The target is the bifunctional protein PyrR from Betaproteobacteria, or possibly one domain of it. The binder, a nanobody of 122 residues, sits against a helical surface bordered by strands and loops.

Target sequence: MNLPNAENLIESLKNKINEMIDENTVLIGVQRGGELILQKILPSLGSAVATGSIDTSFYRDDFSSRGLKIKNKPSKIDTEINGKHIILIDDVFSSGRTVRAAMNEIFDYGRPDKITLAVLIDRNEQELPISPQICIEKISLSKNQHLELVLDENKKFTFQLKESHV

Starting nanobody: DVQLVESGGGSVQAGGSLRLSCAASGRTSYLLVMAWFRQAPGKEREFVVAINLISESASYADSVKGRFTISVDNAKDTVYLQMNSLKPEDTAVYYCAALESFEVNEEEIKYWGLGTQVTVSS

Here is the predicted structure of the unmutated complex.
């Protein structure tokens, strides 16, 4: 199976986001993949766009002991949320549970007018009535396969496909 | 698992320039920010500059803005600090730091270099 080119997908996502941002927009990345994408595209979107990040580590699928992994940073939303259009960015959409947790946290900060979910990849494995409004590519994977957005040694984005044993 | 090695320190007269380098090795793919701190004799260590390795955007302490410029060569895992218009108050040991987060919190930094001395004479 050939995985899509992560850099190309990020460029496509940037272009779609750039078409919809204005003074009322706040970009929020879900840690880590979404936050990494946000940091990559932000210089091309202009310095006036408010940003934030959300930690949903409690709900993440994790192959390793938590004691040996890099911890996510606490959520950071230092800007007004009330009445805003939130573009919530993540790398891979699967069950919807991570996104549901992120939306719950957004509403703890205030009452946005709209939340748009933007992802690179939709696995079409929703377990909740949630789907991305922006999705660059849909990929069918087997349920023991896990797709992760990572950085290589040159800070280029790639996908890693890992298999769990059932 | 990450090693940081500084170089390029030395002595220079006020108004001169120096270029520091910090090369990272080991498990560098997780690094998101690299930074410079400095410590003058008898003073606390202070922030100088940080660079976001993803966006390549930099944030400078007010005391060095316009005089110092940071850049990165991600292919070599190396950051460079060009220091121009140096002043005697820039005299310090300069430490490279690396972070696996985008926020620079000195107390949470676990990857530090050994430091390189910069001396600016009047």
């Amino acid at each position: 199976m050939n995985l899509p080119n992560a850099e190309n997908l990020i460029e496509s996502l940037k272009n779609k986001i750039n078409e919809m941002i204005d003074e009322n927009t706040v970009l929020i990345g879900v840690q880590r993949g979404g936050e990494l994408i946000l940091q990559k595209i932000l210089p091309s979107l202009g310095s006036a766009v408010a940003t934030g990040s959300i930690d949903t580590s409690f709900y993440r699928d994790d192959f390793s002991s938590r004691g040996l992994k890099i911890k996510n940073k606490p959520s950071k939303i230092d800007t007004e949320i009330n009445g805003k259009h939130i573009i919530l960015i993540d790398d891979v959409f699967s069950s919807g549970r991570t996104v549901r947790a992120a939306m719950n946290e957004i509403f703890d900060y205030g009452r946005p007018d709209k939340i748009t979910l933007a992802v690179l990849i939709d696995r079409n494995e929703q377990e909740l009535p949630i789907s991305p409004q922006i999705c660059i590519e849909k990929i069918s994977l087997s349920k023991n396969q896990h797709l992760e957005l990572v950085l290589d040694e040159n800070k280029k984005f790639t996908f890693q496909l890992k298999e769990s044993h059932v | 698992d990450v090693q940081l090695v500084e170089s390029g320190g030395g002595s220079v007269q006020a108004g001169g320039s120096l270029r520091l380098s910090c090369a990272a090795s080991g498990r560098t793919s997780y690094l998101l920010v690299m930074a410079w701190f400095r410590q003058a004799p008898g003073k606390e260590r202070e922030f100088v500059v940080a660079i976001n390795l993803i966006s390549e955007s930099a944030s400078y302490a007010d005391s060095v803005k316009g005089r110092f410029t940071i850049s990165v060569d991600n292919a070599k895992d190396t950051v460079y600090l060009q220091m121009n218009s140096l002043k005697p108050e820039d005299t310090a040991v300069y430490y490279c730091a690396a972070l696996e987060s985008f926020e620079v919190n000195e107390e949470e930094i676990k990857y530090w270099g050994l430091g390189t001395q910069v001396t600016v004479s009047s």

The helical part of the site presents Arg32, Glu35, Leu36, Gln39, Lys40 and Pro43. Strands contribute Leu151, Asp152, Lys155 and Phe157, and loops add Lys73, Lys76, Glu153 and Asn154. Numbering is sequential along each chain and follows no antibody scheme. Every structure and every effect on binding described here is computed, with no experiment behind it. All changes are in the binder, and each variant is built on the current lead and compared with it.

We begin with F102K in CDR3, where the binder's Phe102 packs against the target's Glu35, Leu36 and Gln39. The change seems to hurt predicted binding badly. No reliable binding mode emerges. Lysine might look like a partner for Glu35, but a flexible, charged chain probably cannot replace a flat ring lying on the helix.

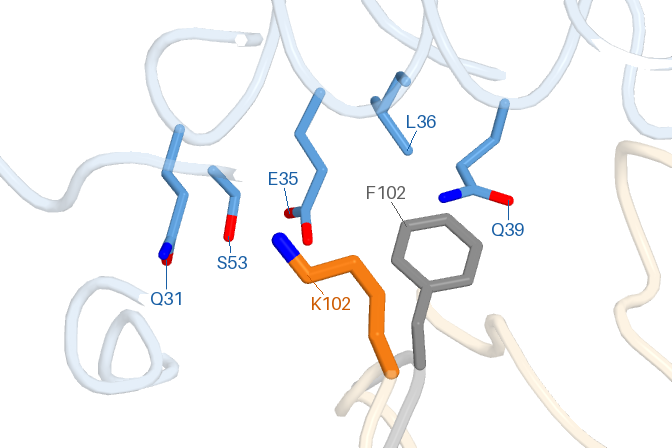
F102K laid onto the earlier pose near target Glu35, Leu36 and Gln39, with the old side chain gray, the new one orange and target residues blue. Throughout, dashed lines are the polar contacts of just the one model drawn; the text goes by what most predictions agree on, which may be fewer bonds.

Y30N+F102N changes the same ring along with Tyr30 in CDR1, which only grazes the target's Ile70. Predicted affinity is severely compromised. The binder again has no convincing placement. Asparagine is small and polar, so lost packing at 102 is the likely cause, though Y30N may contribute.

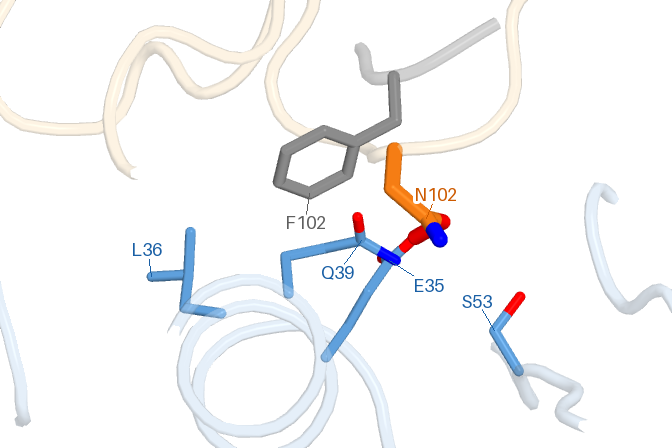
F102N beside target Glu35, Leu36 and Gln39.

E100S alters a CDR3 residue whose hydrogen bond to the target's Arg32 is a backbone one. Introduced into this binder, it is a major setback for predicted binding, and leaves no trustworthy pose. Serine could make the same backbone bond, so that contact does not explain the result. Perhaps the glutamate supports the loop's shape or suits the positive charge nearby.

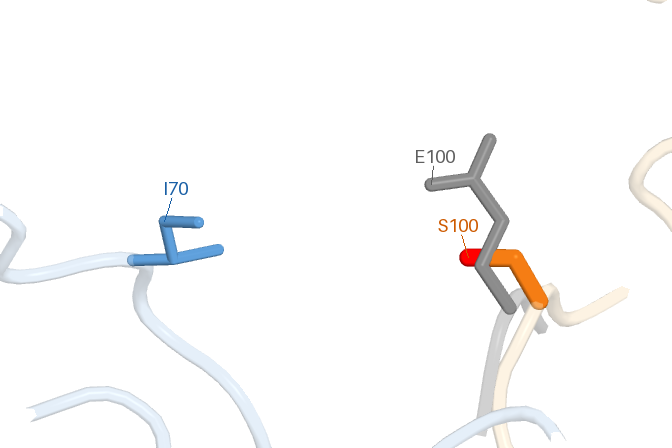
E100S with target Ile70.

I54V+S55G trims two CDR2 residues: Ile54 packs against the target's Gln39, Lys40, Leu151 and Phe157, and Ser55 against Pro43. Carrying both, the binder is predicted to hold the target more strongly, and this variant becomes the current lead. Val54 retains Lys40 and Phe157, while Gly55 just brushes Gln39, Lys40 and Pro43. Smaller residues may let the loop settle more comfortably, but neither change can be credited alone.

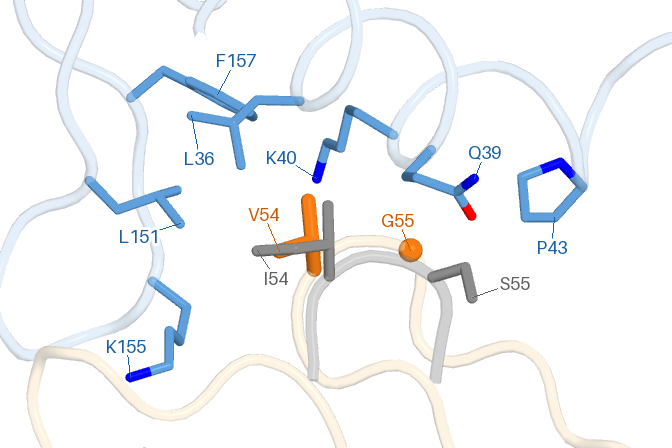
I54V+S55G among target Leu36, Gln39, Lys40, Pro43, Leu151, Lys155 and Phe157.

L32V shortens a CDR1 side chain in marginal contact with the target's Arg32, Leu36 and Leu151. The change seems to help predicted binding and is carried forward. Val32 makes the same light contacts, but the binder's Val54 now packs against Gln39 as well. The benefit may therefore be indirect, a small adjustment in how the neighbouring loops sit.

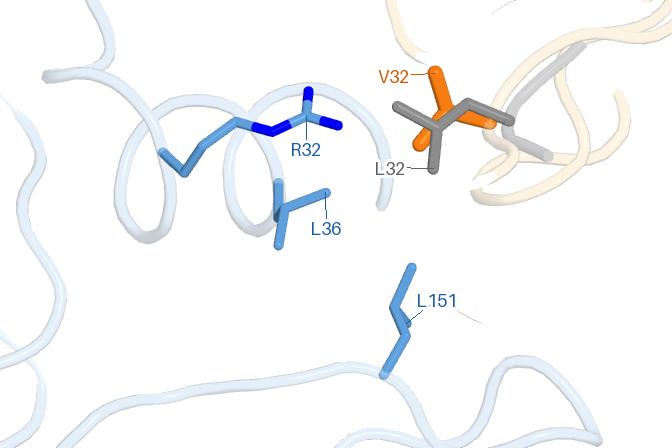
L32V near target Arg32, Leu36 and Leu151.

F102Y+E103S adds a hydroxyl to the ring on the helix and replaces Glu103, which rests against the target's Lys76 and formed a salt bridge with it in the starting design. Predicted affinity falls steeply. No dependable pose is found. The hydroxyl may be hard to accommodate, the lost negative charge may matter, or both.

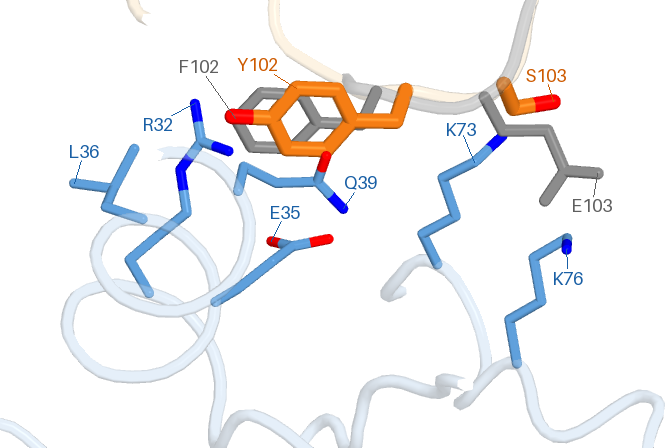
F102Y+E103S laid onto the earlier pose, with target Arg32, Glu35, Leu36, Gln39, Lys73 and Lys76.

L53I+F102L changes CDR2's Leu53, which lies against the target's Lys155, together with Phe102 on the helix. In this binder, the pair is a large setback for modelled binding. The complex cannot be placed with confidence. Leucine at 102 is hydrophobic but lacks the ring's broad face, and isoleucine at 53 branches closer to the backbone; either could disturb the packing.

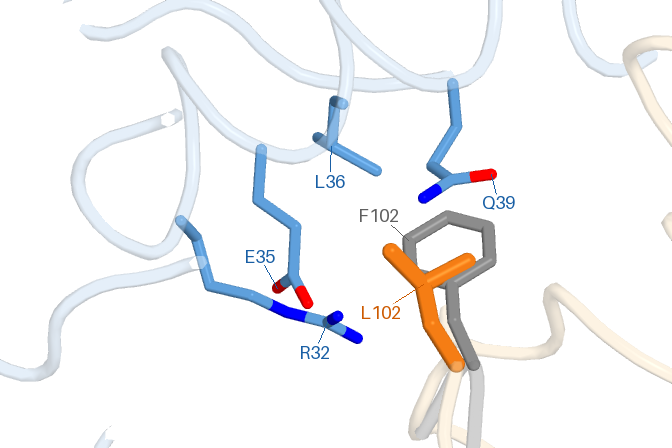
F102L laid onto the earlier pose, with target Arg32, Glu35, Leu36 and Gln39.

L31I+F102D pairs another replacement of that ring with one at CDR1's Leu31, which makes a backbone hydrogen bond to the target's Lys155. With these changes, the predicted interaction is far weaker than the current lead's. There is no credible pose. Aspartate would give up the ring's packing and put a negative charge near Glu35, a plausible cause, although L31I is not tested separately.

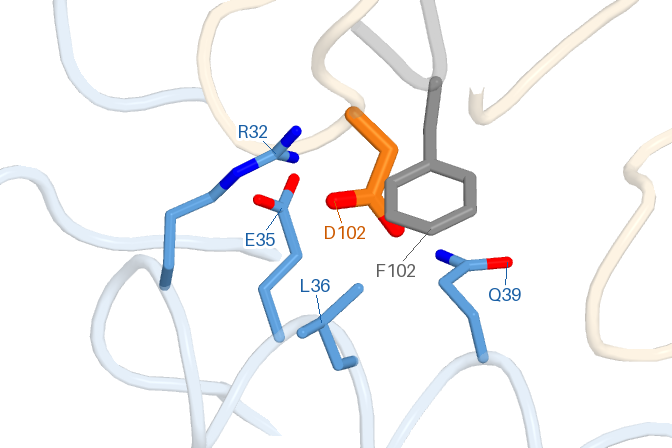
F102D laid onto the earlier pose, with target Arg32, Glu35, Leu36 and Gln39.

T28P+L31M changes two CDR1 residues that both make backbone hydrogen bonds to the target's Lys155. Together they seem to hurt predicted binding severely, and the binder finds no settled position. Proline restricts the backbone and methionine is more flexible than leucine, so either might upset the loop geometry those bonds require.

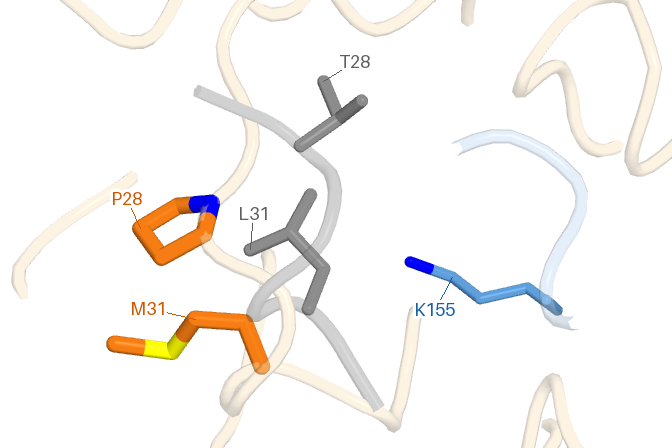
T28P+L31M laid onto the earlier pose beside target Lys155.

V54L+S101Q enlarges Val54, which packs against the target's Gln39, Lys40 and Phe157, and CDR3's Ser101, which contacts Lys73. Predicted affinity is heavily compromised. Leu54 packs against Lys40 and Leu151 but loses Gln39 and Phe157, and Gln101 only skims Arg32 and Lys73. A backbone hydrogen bond from the binder's Ser29 to Lys155, present in the current lead, also disappears. The extra bulk may nudge the binder off its seat, though we cannot say which change is responsible.

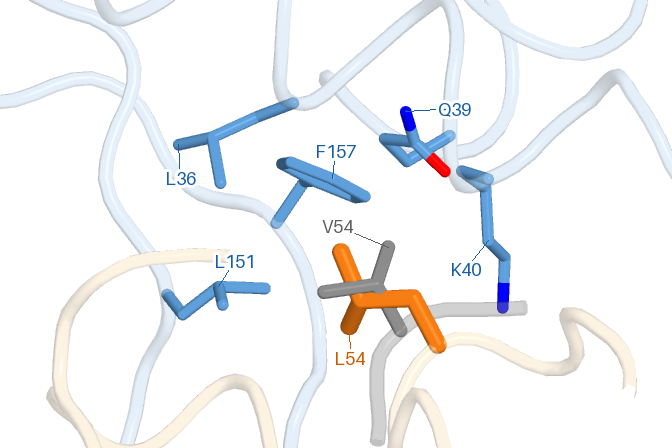
V54L among target Leu36, Gln39, Lys40, Leu151 and Phe157.

L53I+E103K revisits Leu53, against the target's Lys155, and reverses the charge of Glu103, beside Lys76. The combination is a serious setback for predicted binding. The binder adopts a different pose, in which Ile53 grazes the target's Arg97 and Lys103 has no persistent partner. Repulsion from Lys76 could disfavor the original arrangement, but L53I has now appeared in two poor variants and is also suspect.

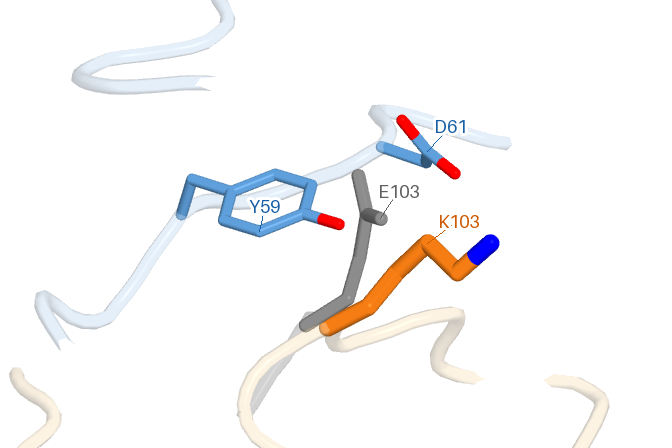
E103K with the old binder laid onto the new pose, near target Tyr59 and Asp61.

S29N+N52V changes Ser29, with its backbone bond to the target's Lys155, and CDR2's Asn52, which hydrogen-bonds to Gln39. This variant is expected to bind far more weakly than the current lead. Its placement is unresolved. Valine has no side-chain group to bond with Gln39, which may explain the loss, though Asn29 could also perturb CDR1.

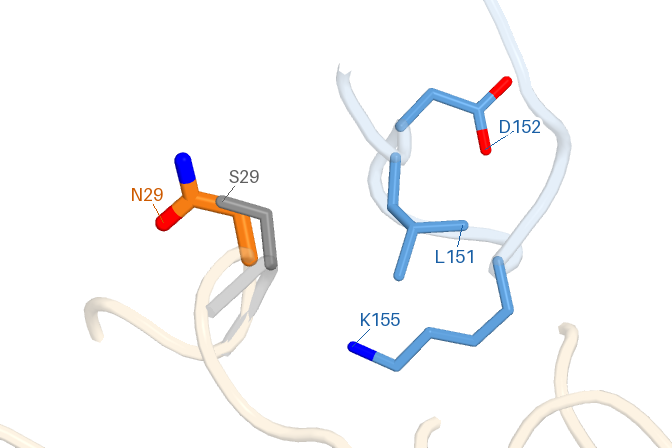
S29N laid onto the earlier pose, with target Leu151, Asp152 and Lys155.

L31V+F102Y shortens Leu31, backbone-bonded to the target's Lys155, and again puts tyrosine in place of the ring on Glu35, Leu36 and Gln39. The changes seem to damage predicted binding greatly, with no reliable pose. Tyrosine has now fared badly with two different partners, suggesting that even a hydroxyl is unwelcome, although it is never tested alone.

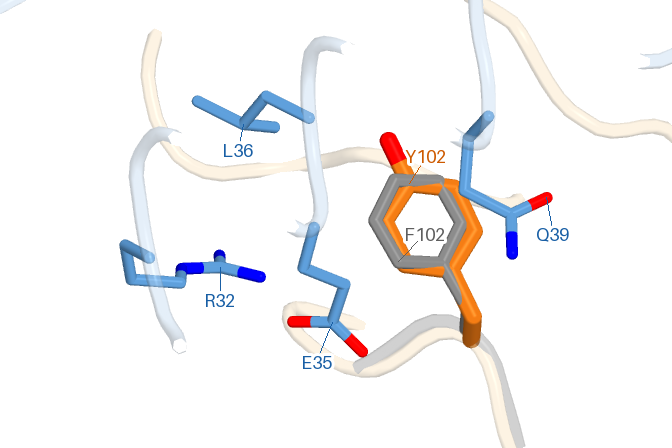
F102Y laid onto the earlier pose, with target Arg32, Glu35, Leu36 and Gln39.

Y30L+S101H replaces Tyr30, now lightly touching the target's Arg32 and Lys155, and Ser101, against Lys73. Predicted affinity is essentially unaltered, so the current lead stays. Leu30 keeps the same light contacts and His101 still packs against Lys73. Both side chains appear peripheral, and bulk at 101 is evidently tolerable here, which shifts some suspicion for V54L+S101Q toward the leucine.

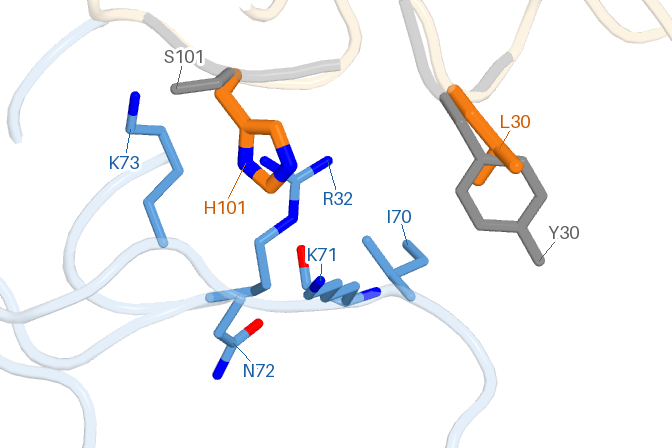
Y30L+S101H near target Arg32, Ile70, Lys71, Asn72 and Lys73.

L31M+N52G changes Leu31, with its backbone bond to the target's Lys155, and removes the side chain of Asn52, the partner of Gln39. Introduced together, they set predicted binding back a long way. No convincing complex forms. Losing the Gln39 bond would fit both replacements tried at 52, but every variant altering Leu31 has also fared badly, so the blame remains uncertain.

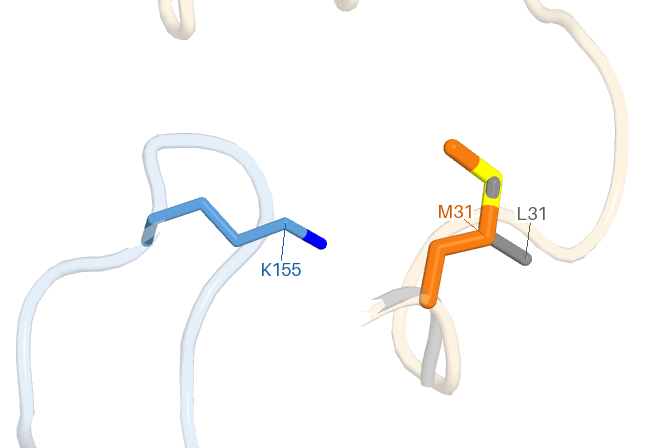
L31M laid onto the earlier pose beside target Lys155.

S57T+E108Y changes CDR2's Ser57, which has no lasting target contact, and CDR3's Glu108, which forms a salt bridge with the target's Lys73. Carrying both, the binder is predicted to interact more strongly than the current lead, and replaces it. Thr57 now packs against Pro43, while Tyr108 makes no stable contact. Threonine's extra methyl plausibly suits the proline ring, and the exposed salt bridge may have been worth little, though the two effects are not separated.

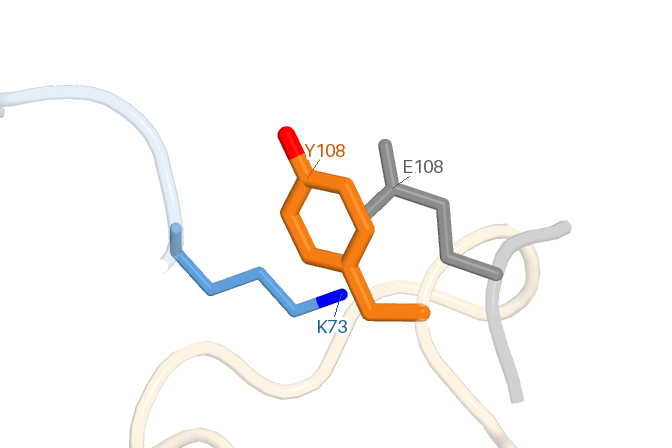
E108Y near target Lys73.

The best design overall therefore carries L32V+I54V+S55G+S57T+E108Y. Its predicted binding is far better than the starting nanobody's, and its interface is modelled with confidence.

Final nanobody: DVQLVESGGGSVQAGGSLRLSCAASGRTSYLVVMAWFRQAPGKEREFVVAINLVGETASYADSVKGRFTISVDNAKDTVYLQMNSLKPEDTAVYYCAALESFEVNEEYIKYWGLGTQVTVSS

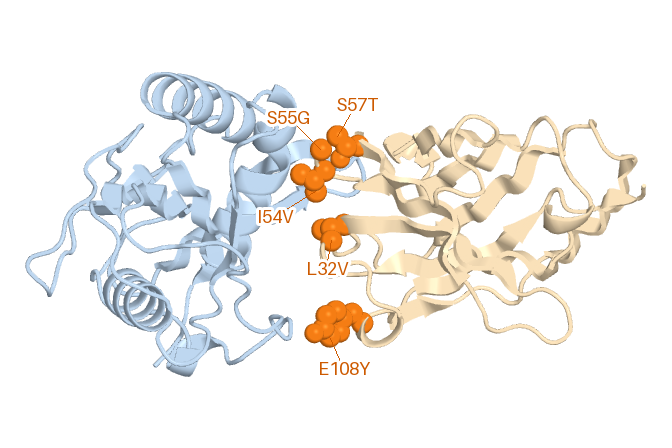
The final complex, with the target pale blue, the binder pale orange and the side chains that differ from the start as orange spheres.

The predictions favor a binder that covers the helix and holds the target's Lys155. Keep phenylalanine at binder position 102, over Glu35, Leu36 and Gln39, and glutamate at 100, with its backbone bond to Arg32. Each loses heavily in its one single replacement, and no variant altering Phe102 fares well. Keep Asn52 as a polar partner for Gln39. Preserve the CDR1 conformation that gives Thr28, Ser29 and Leu31 backbone bonds to Lys155 and Tyr30 one to Arg32, with Leu53 and framework Asn74 also packing against Lys155.

Modest side chains are favored nearby: valine at 32, valine at 54 against Gln39, Lys40 and Phex157's ring, glycine at 55 and threonine at 57 against Pro43. Positions 30, 101 and 108 allow some latitude. On the evidence of paired changes only, avoid proline at 28, replacements for Leu31, isoleucine at 53, leucine at 54, and removing or reversing the negative charge at 103.